Client: The target is a bacterial GNAT superfamily N-acetyltransferase: MRIRPAVASDAPAVRGCAEAAYARYVAAIGRRPAPMDTDVATAIAADQIHVAELEGTVAGYLHINPAGDELLLDAVAVLPEFAGEGIGKALIRFAEDEARRLGLGWVRLYTNAKMVENVAIYPHLGYVETGRRRDEGYDRVFFEKRIPRRDY

The starting minibinder is: DYAFYFFPQGDNYVPIEMPDDRRILKYAKKIHLGMAKLARSGGRLSEEDREALRRDLEALLEYLERNGIEVSPEDLEKLRSLLRSV

Here is the predicted structure of the unmutated complex.
Amino acid sequence: MRIRPAVASDAPAVRGCAEAAYARYVAAIGRRPAPMDTDVATAIAADQIHVAELEGTVAGYLHINPAGDELLLDAVAVLPEFAGEGIGKALIRFAEDEARRLGLGWVRLYTNAKMVENVAIYPHLGYVETGRRRDEGYDRVFFEKRIPRRDY
Amino acid sequence: DYAFYFFPQGDNYVPIEMPDDRRILKYAKKIHLGMAKLARSGGRLSEEDREALRRDLEALLEYLERNGIEVSPEDLEKLRSLLRSV
């Protein structure tokens, strides 16, 4: 399994991963989760997307966005047939390593409160819940993880 | 619970909704990898690999039928169409 920057030809696979990972929450949320409507081509062109490639196919993706002293983890998705193989954890670890490489102090994210699996997973990965609030019409749970930097 | 599977076919992906039970996930992984290899090779799979892919698609269809697993008629037809394309 290899994590690499997405290229333009990966766009259909990234859209497929987002559909596969998030579609099951549409009924519970009452609207499409934001990653399902992301302009993937633009995000790839901006170097914001990495793919997890397994045996020549995209099994999952990561959408990250550095801003200020933080790396925003906009989305992480793994295809259901590749679930339970540690790909999601590898993608999240890659985001943390990228934040460290860029000298950013934090990885931050939010997820919908109805995505109960996501809410349960991040504390086990060392993330701290910082709040729950209605944001952009969604009920969101916010998490962060400090990325230590070597001080002088 | 139901999941969406996206099987590669040429430059496109075929979306199919099926349960996420262990047997379906196992077949779906094999089919996904086989379809991706077919697409990468421009349709030039070895006869051995092509027959294995057909067998996996047939086994999935048989499993769905034998166990009375509810899959929409549209999605069953997508699976049959994938099988015919192999």

Consultant: Every structure and outcome here is a model's prediction, not an experimental measurement.

Client: In the first trial, binder Leu25, on the first helix, rests against target Pro80. Is L25F worth pursuing for binding?

Consultant: No, it is predicted to bind far worse, with no reliable placement on the target. The rigid ring may fit poorly beside Pro80. The starting design remains our reference, the best so far.

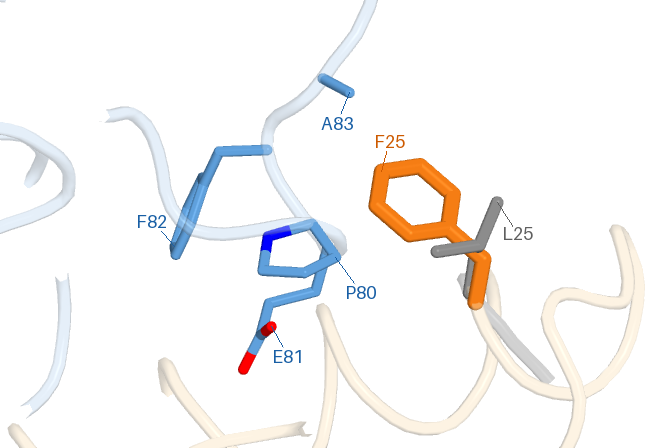
L25F near target Pro80, Glu81 and Phe82, with the old side chain gray, the new one orange and target residues blue. In every panel, a dashed line is a polar contact in that particular model; only those that persist from model to model count as bonds in the text.

Client: Binder Phe6, on the first strand, covers target Gly16. Could F6M boost binding?

Consultant: Yes, predicted binding improves. Met6 keeps Gly16 and adds target Leu79, perhaps because a flexible chain follows this surface better. Binder His32 also settles against target Glu81. F6M joins the reference.

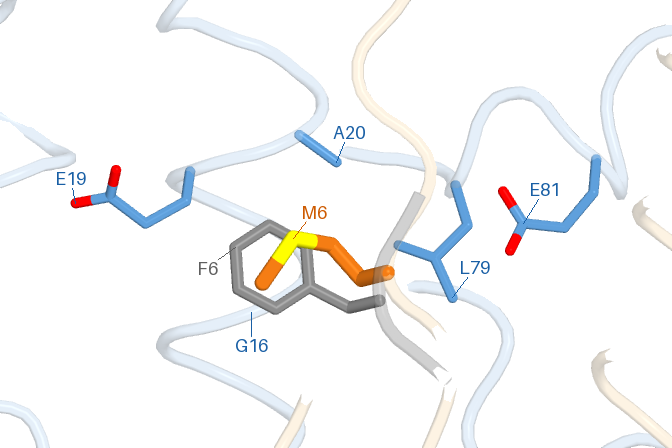
F6M with target Gly16, Glu19 and Leu79.

Client: Binder Tyr5 lies against target Pro80 and Glu81. Does Y5F make the binder less effective?

Consultant: No, it is predicted to be about equally effective. Phe5 keeps both contacts, so the hydroxyl seems dispensable. The reference retains Tyr5.

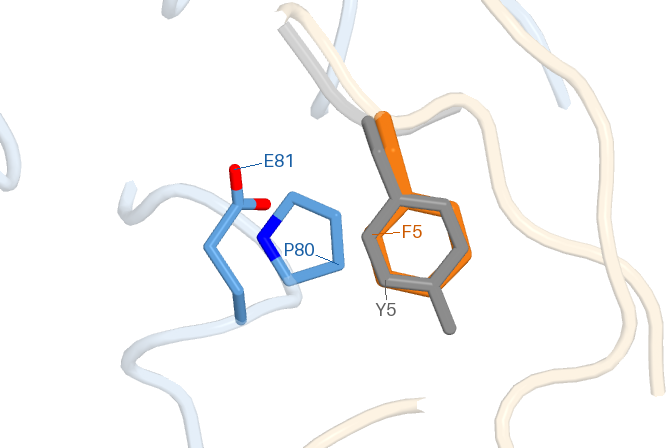
Y5F beside target Pro80 and Glu81.

Client: Binder Leu25 now grazes target Pro80 and Glu81, while binder Leu33 meets target Glu55 and Phe82. Is L25R+L33R worth pursuing?

Consultant: No, modelled binding is worse, and no dependable complex emerges. Arginine may suit Phe82's nonpolar ring less than leucine does, despite the acids nearby, but either substitution could be responsible.

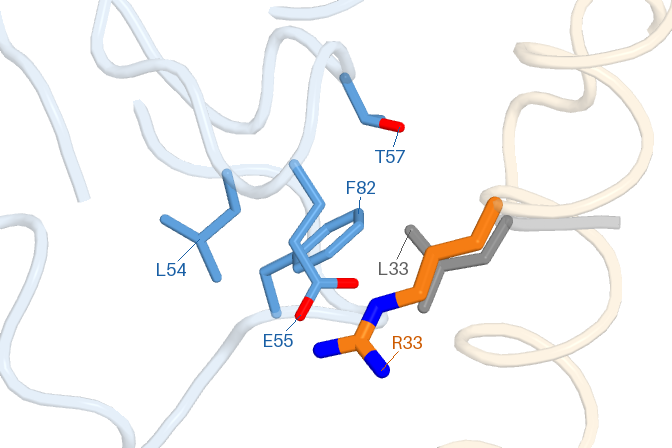
L33R near target Glu55, Thr57 and Phe82.

Client: Binder Lys29 touches target Glu81 and Phe82 and forms a salt bridge with Glu85. Binder His32 hydrogen-bonds to target Thr57 and Glu81 and touches Phe82. Could K29R+H32F boost binding?

Consultant: No, predicted binding drops sharply, leaving the binder's position uncertain. Arginine keeps the charge, whereas phenylalanine cannot make histidine's hydrogen bonds. That makes H32F the likelier cause, though it is not isolated.

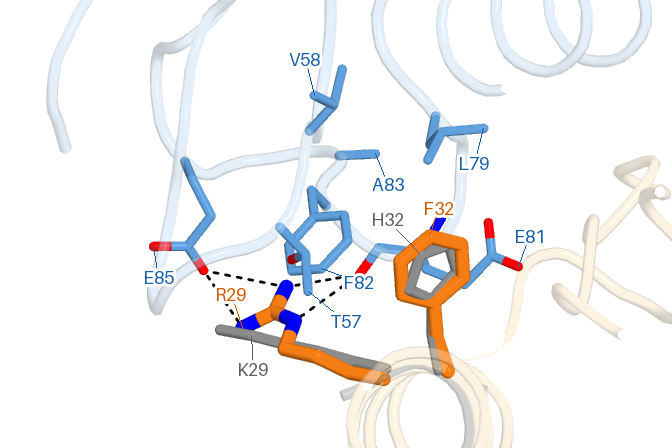
K29R+H32F with target Thr57, Glu81, Phe82 and Glu85.

Client: Binder Phe4 sits on target Ala20 and Ala23. Binder Arg40 leans on target Gly56 and hydrogen-bonds to its backbone. Does F4Y+R40A make the binder less effective?

Consultant: Yes, far less in the prediction, which gives no trustworthy arrangement. Alanine cannot supply that hydrogen bond, and tyrosine's hydroxyl may be unwelcome near the target alanines. Either could matter.

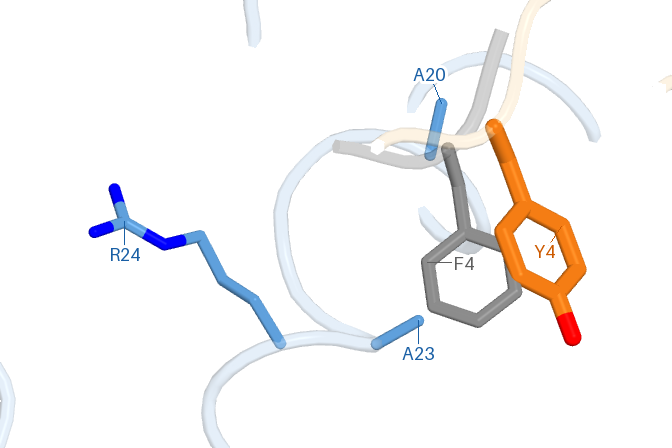
F4Y near target Ala20, Ala23 and Arg24.

Client: Binder Tyr13, on the second strand, covers target Pro12 and Ala13, and binder Ala28 skims target Glu81. Is Y13V+A28K worth pursuing?

Consultant: No, it is expected to bind far worse, and its placement is unresolved. Valine may be too short to replace the ring, or lysine may crowd the target loop.

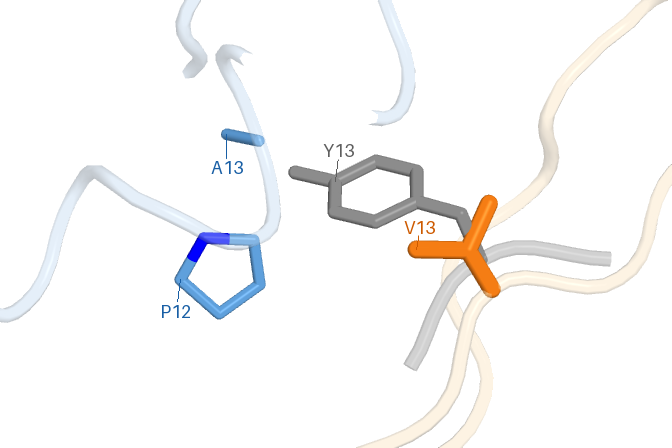
Y13V beside target Pro12 and Ala13.

Client: Asp11, in a binder loop, brushes target Pro12, as binder Leu25 does target Pro80 and Glu81. Could D11Y+L25F boost binding?

Consultant: No, computed binding falls. Tyr11 still only brushes Pro12. Phe25 rests on Pro80, but binder Lys29 and His32 lose their packing against Glu81. The ring at 25 may disturb its neighbors, although D11Y could contribute.

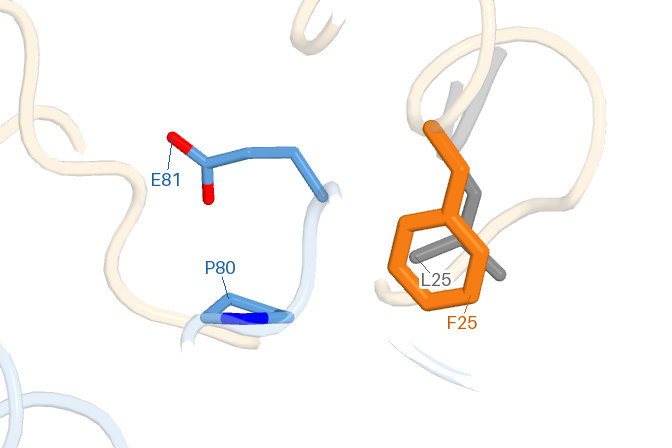
L25F beside target Pro80 and Glu81.

Client: Binder Phe4 contacts target Ala20 and Ala23, and binder Tyr5 contacts target Pro80 and Glu81. Does F4L+Y5H make the binder less effective?

Consultant: No, it is predicted to be far more effective. Leu4 keeps both alanines and adds target Glu19, while His5 leaves Pro80 and hydrogen-bonds to Glu81. Binder Ala36 meets target Thr57, though the Met6 contact with Leu79 and the His32 bond to Thr57 disappear. A better fit to the target helix, the new bond, or both may explain the gain. Both substitutions enter the reference.

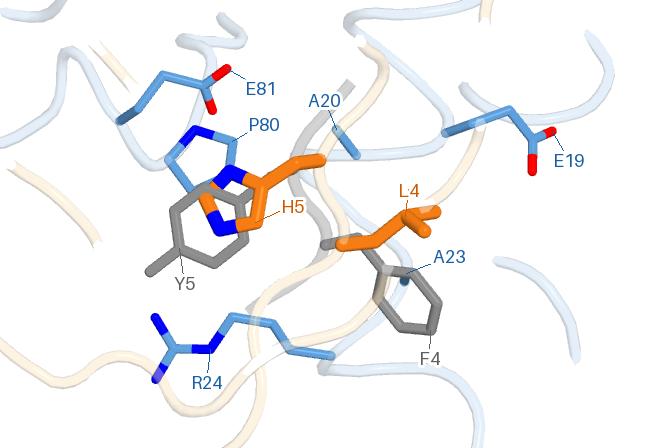
F4L+Y5H with target Glu19, Ala20, Ala23, Pro80 and Glu81.

Client: Binder His5 now bonds to target Glu81, and binder Leu25 rests on target Pro80. Is H5Y+L25R worth pursuing?

Consultant: Not for binding, which is predicted to stay about level, so the reference stands. Both new residues touch Pro80, and Tyr5 also touches Glu81. Binder Met6's backbone bonds to Glu81 and binder His32 regains its Thr57 bond, while Leu4 loses target Ala23 and Ala36 loses Thr57. Gains and losses may cancel.

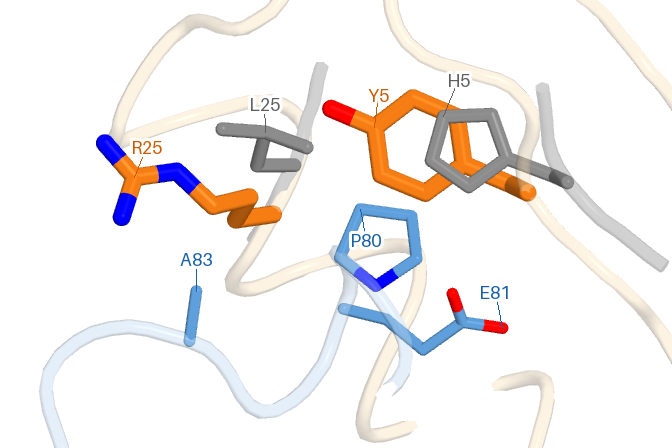
H5Y+L25R near target Pro80 and Glu81.

Client: Binder Leu4 spans target Glu19, Ala20 and Ala23, and binder Arg40 bonds to target Gly56. Could L4V+R40A boost binding?

Consultant: No, modelled binding is much weaker. Val4 misses Glu19, and Ala40 makes no lasting contact. Both shorter side chains seem to lack reach, but their effects cannot be separated.

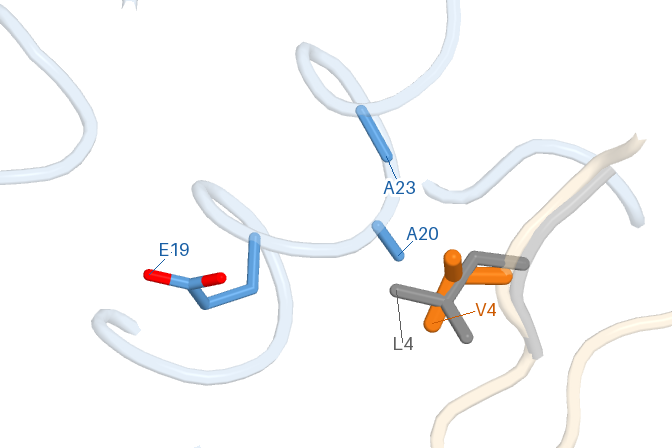
L4V with target Glu19, Ala20 and Ala23.

Client: Binder Pro15, on the second strand, has no consistent target contact. Does P15L make the binder less effective?

Consultant: Yes, far less by prediction. Leu15 reaches target Glu19 and other contacts appear, but binder His5 loses target Glu81 entirely. Proline may maintain a useful strand shape, though the contacts do not fully explain so large a drop.

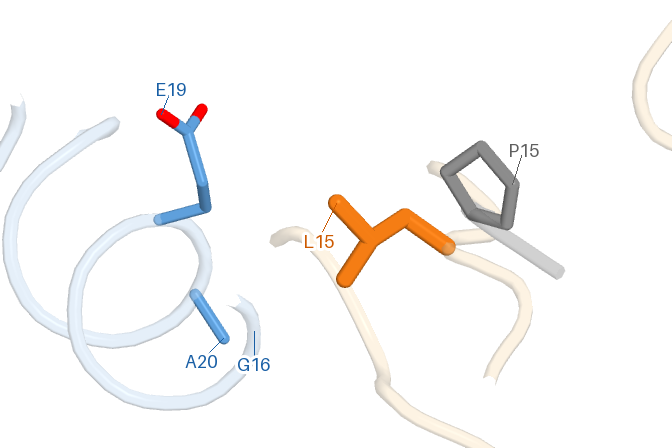
P15L near target Gly16, Glu19 and Ala20.

Client: Binder Lys29 lies along target Glu81 and Phe82 and pairs with Glu85. Is K29M worth pursuing?

Consultant: No, it is predicted to bind far worse, without a convincing bound position. Methionine is similar in length but uncharged, which suggests the salt bridge matters.

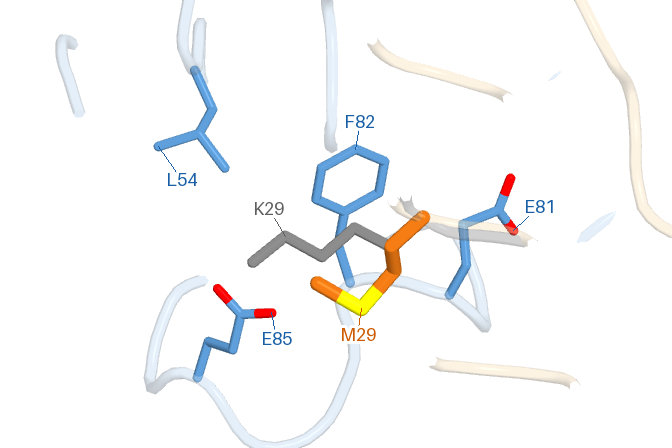
K29M, laid onto the reference's pose, near target Glu81, Phe82 and Glu85.

Client: Binder His5 and Arg40 hydrogen-bond to target Glu81 and Gly56, respectively. Could H5L+R40A boost binding?

Consultant: No, predicted binding declines. Leu5 only skims target Pro80 and Glu81, and Ala40 has no stable partner. Binder His32 recovers its bond to target Thr57, apparently too little to offset the lost bonds.

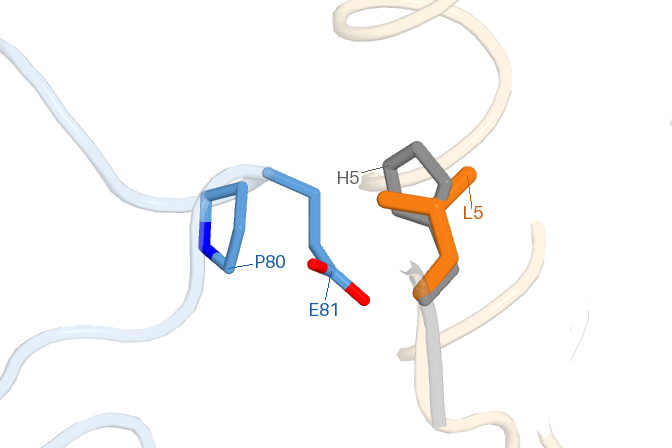
H5L beside target Pro80 and Glu81.

Client: Binder Ala3 touches target Pro80, and binder Lys29 meets target Glu81, Phe82 and Glu85. Does A3V+K29R make the binder less effective?

Consultant: No, it is predicted to be more effective, and becomes the reference. Val3 stays on Pro80, while Arg29 keeps Glu81, Phe82 and the Glu85 salt bridge. Valine may fill more space, or arginine may pair better, but the unchanged partners do not settle which.

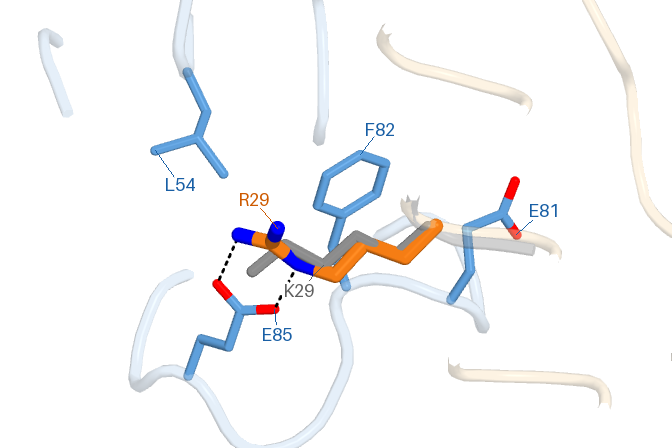
K29R with target Glu81, Phe82 and Glu85.

Client: Binder Phe7 grazes target Glu81, and binder Arg40 now bonds to the backbones of target Glu55 and Gly56. Is F7R+R40W worth pursuing?

Consultant: No, computed binding is far worse, with no reliable complex. Tryptophan probably cannot reproduce arginine's hydrogen bonds, although F7R may also unsettle the binder's strand.

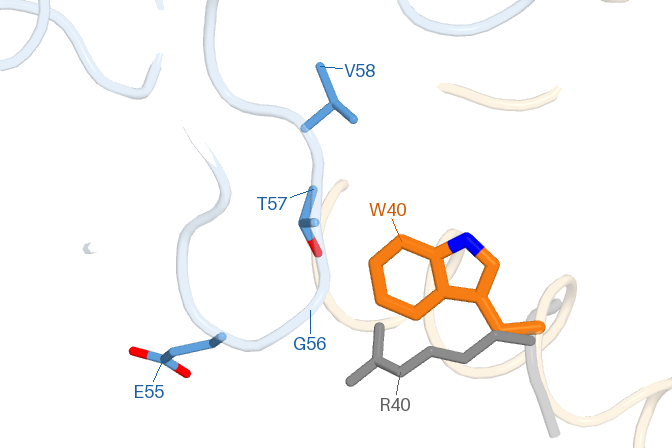
R40W, laid onto the reference's pose, near target Glu55 and Gly56.

Client: Which design ranks best overall?

Consultant: The one carrying A3V+F4L+Y5H+F6M+K29R, predicted to bind far better than the start through a confidently modelled interface: DYVLHMFPQGDNYVPIEMPDDRRILKYARKIHLGMAKLARSGGRLSEEDREALRRDLEALLEYLERNGIEVSPEDLEKLRSLLRSV

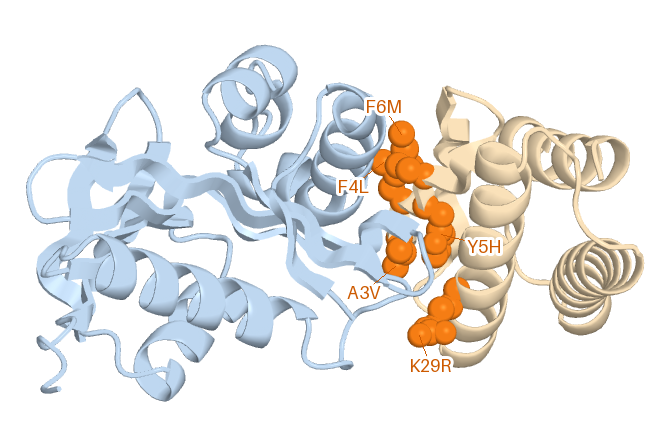
The final complex, with the target pale blue, the binder pale orange and side chains that differ from the start as orange spheres.

Client: What does this target want from a binder?

Consultant: Against the target's helical surface, the predictions favor leucine at binder position 4 over Glu19, Ala20 and Ala23, flexible methionine at 6 over Gly16, and the retained tyrosine at 13 over Pro12 and Ala13.

Against its loops, they favor hydrogen bonding and positive charge: histidines at 5 and 32 for Glu81, arginine at 29 for Glu85, and arginine at 40 for the Glu55 and Gly56 backbone. Binder Val3, Leu25, Leu33 and Ala36 supply nonpolar contact around target Pro80, Phe82 and Thr57. Tyrosine at 5 with arginine at 25 is tolerated.

They disfavor removing the charge at 29, phenylalanine at 25 and leucine at 15. Every variant replacing binder Tyr13, His32, Leu33 or Arg40 also ranks lower, but each carries a second substitution, so those preferences are less certain.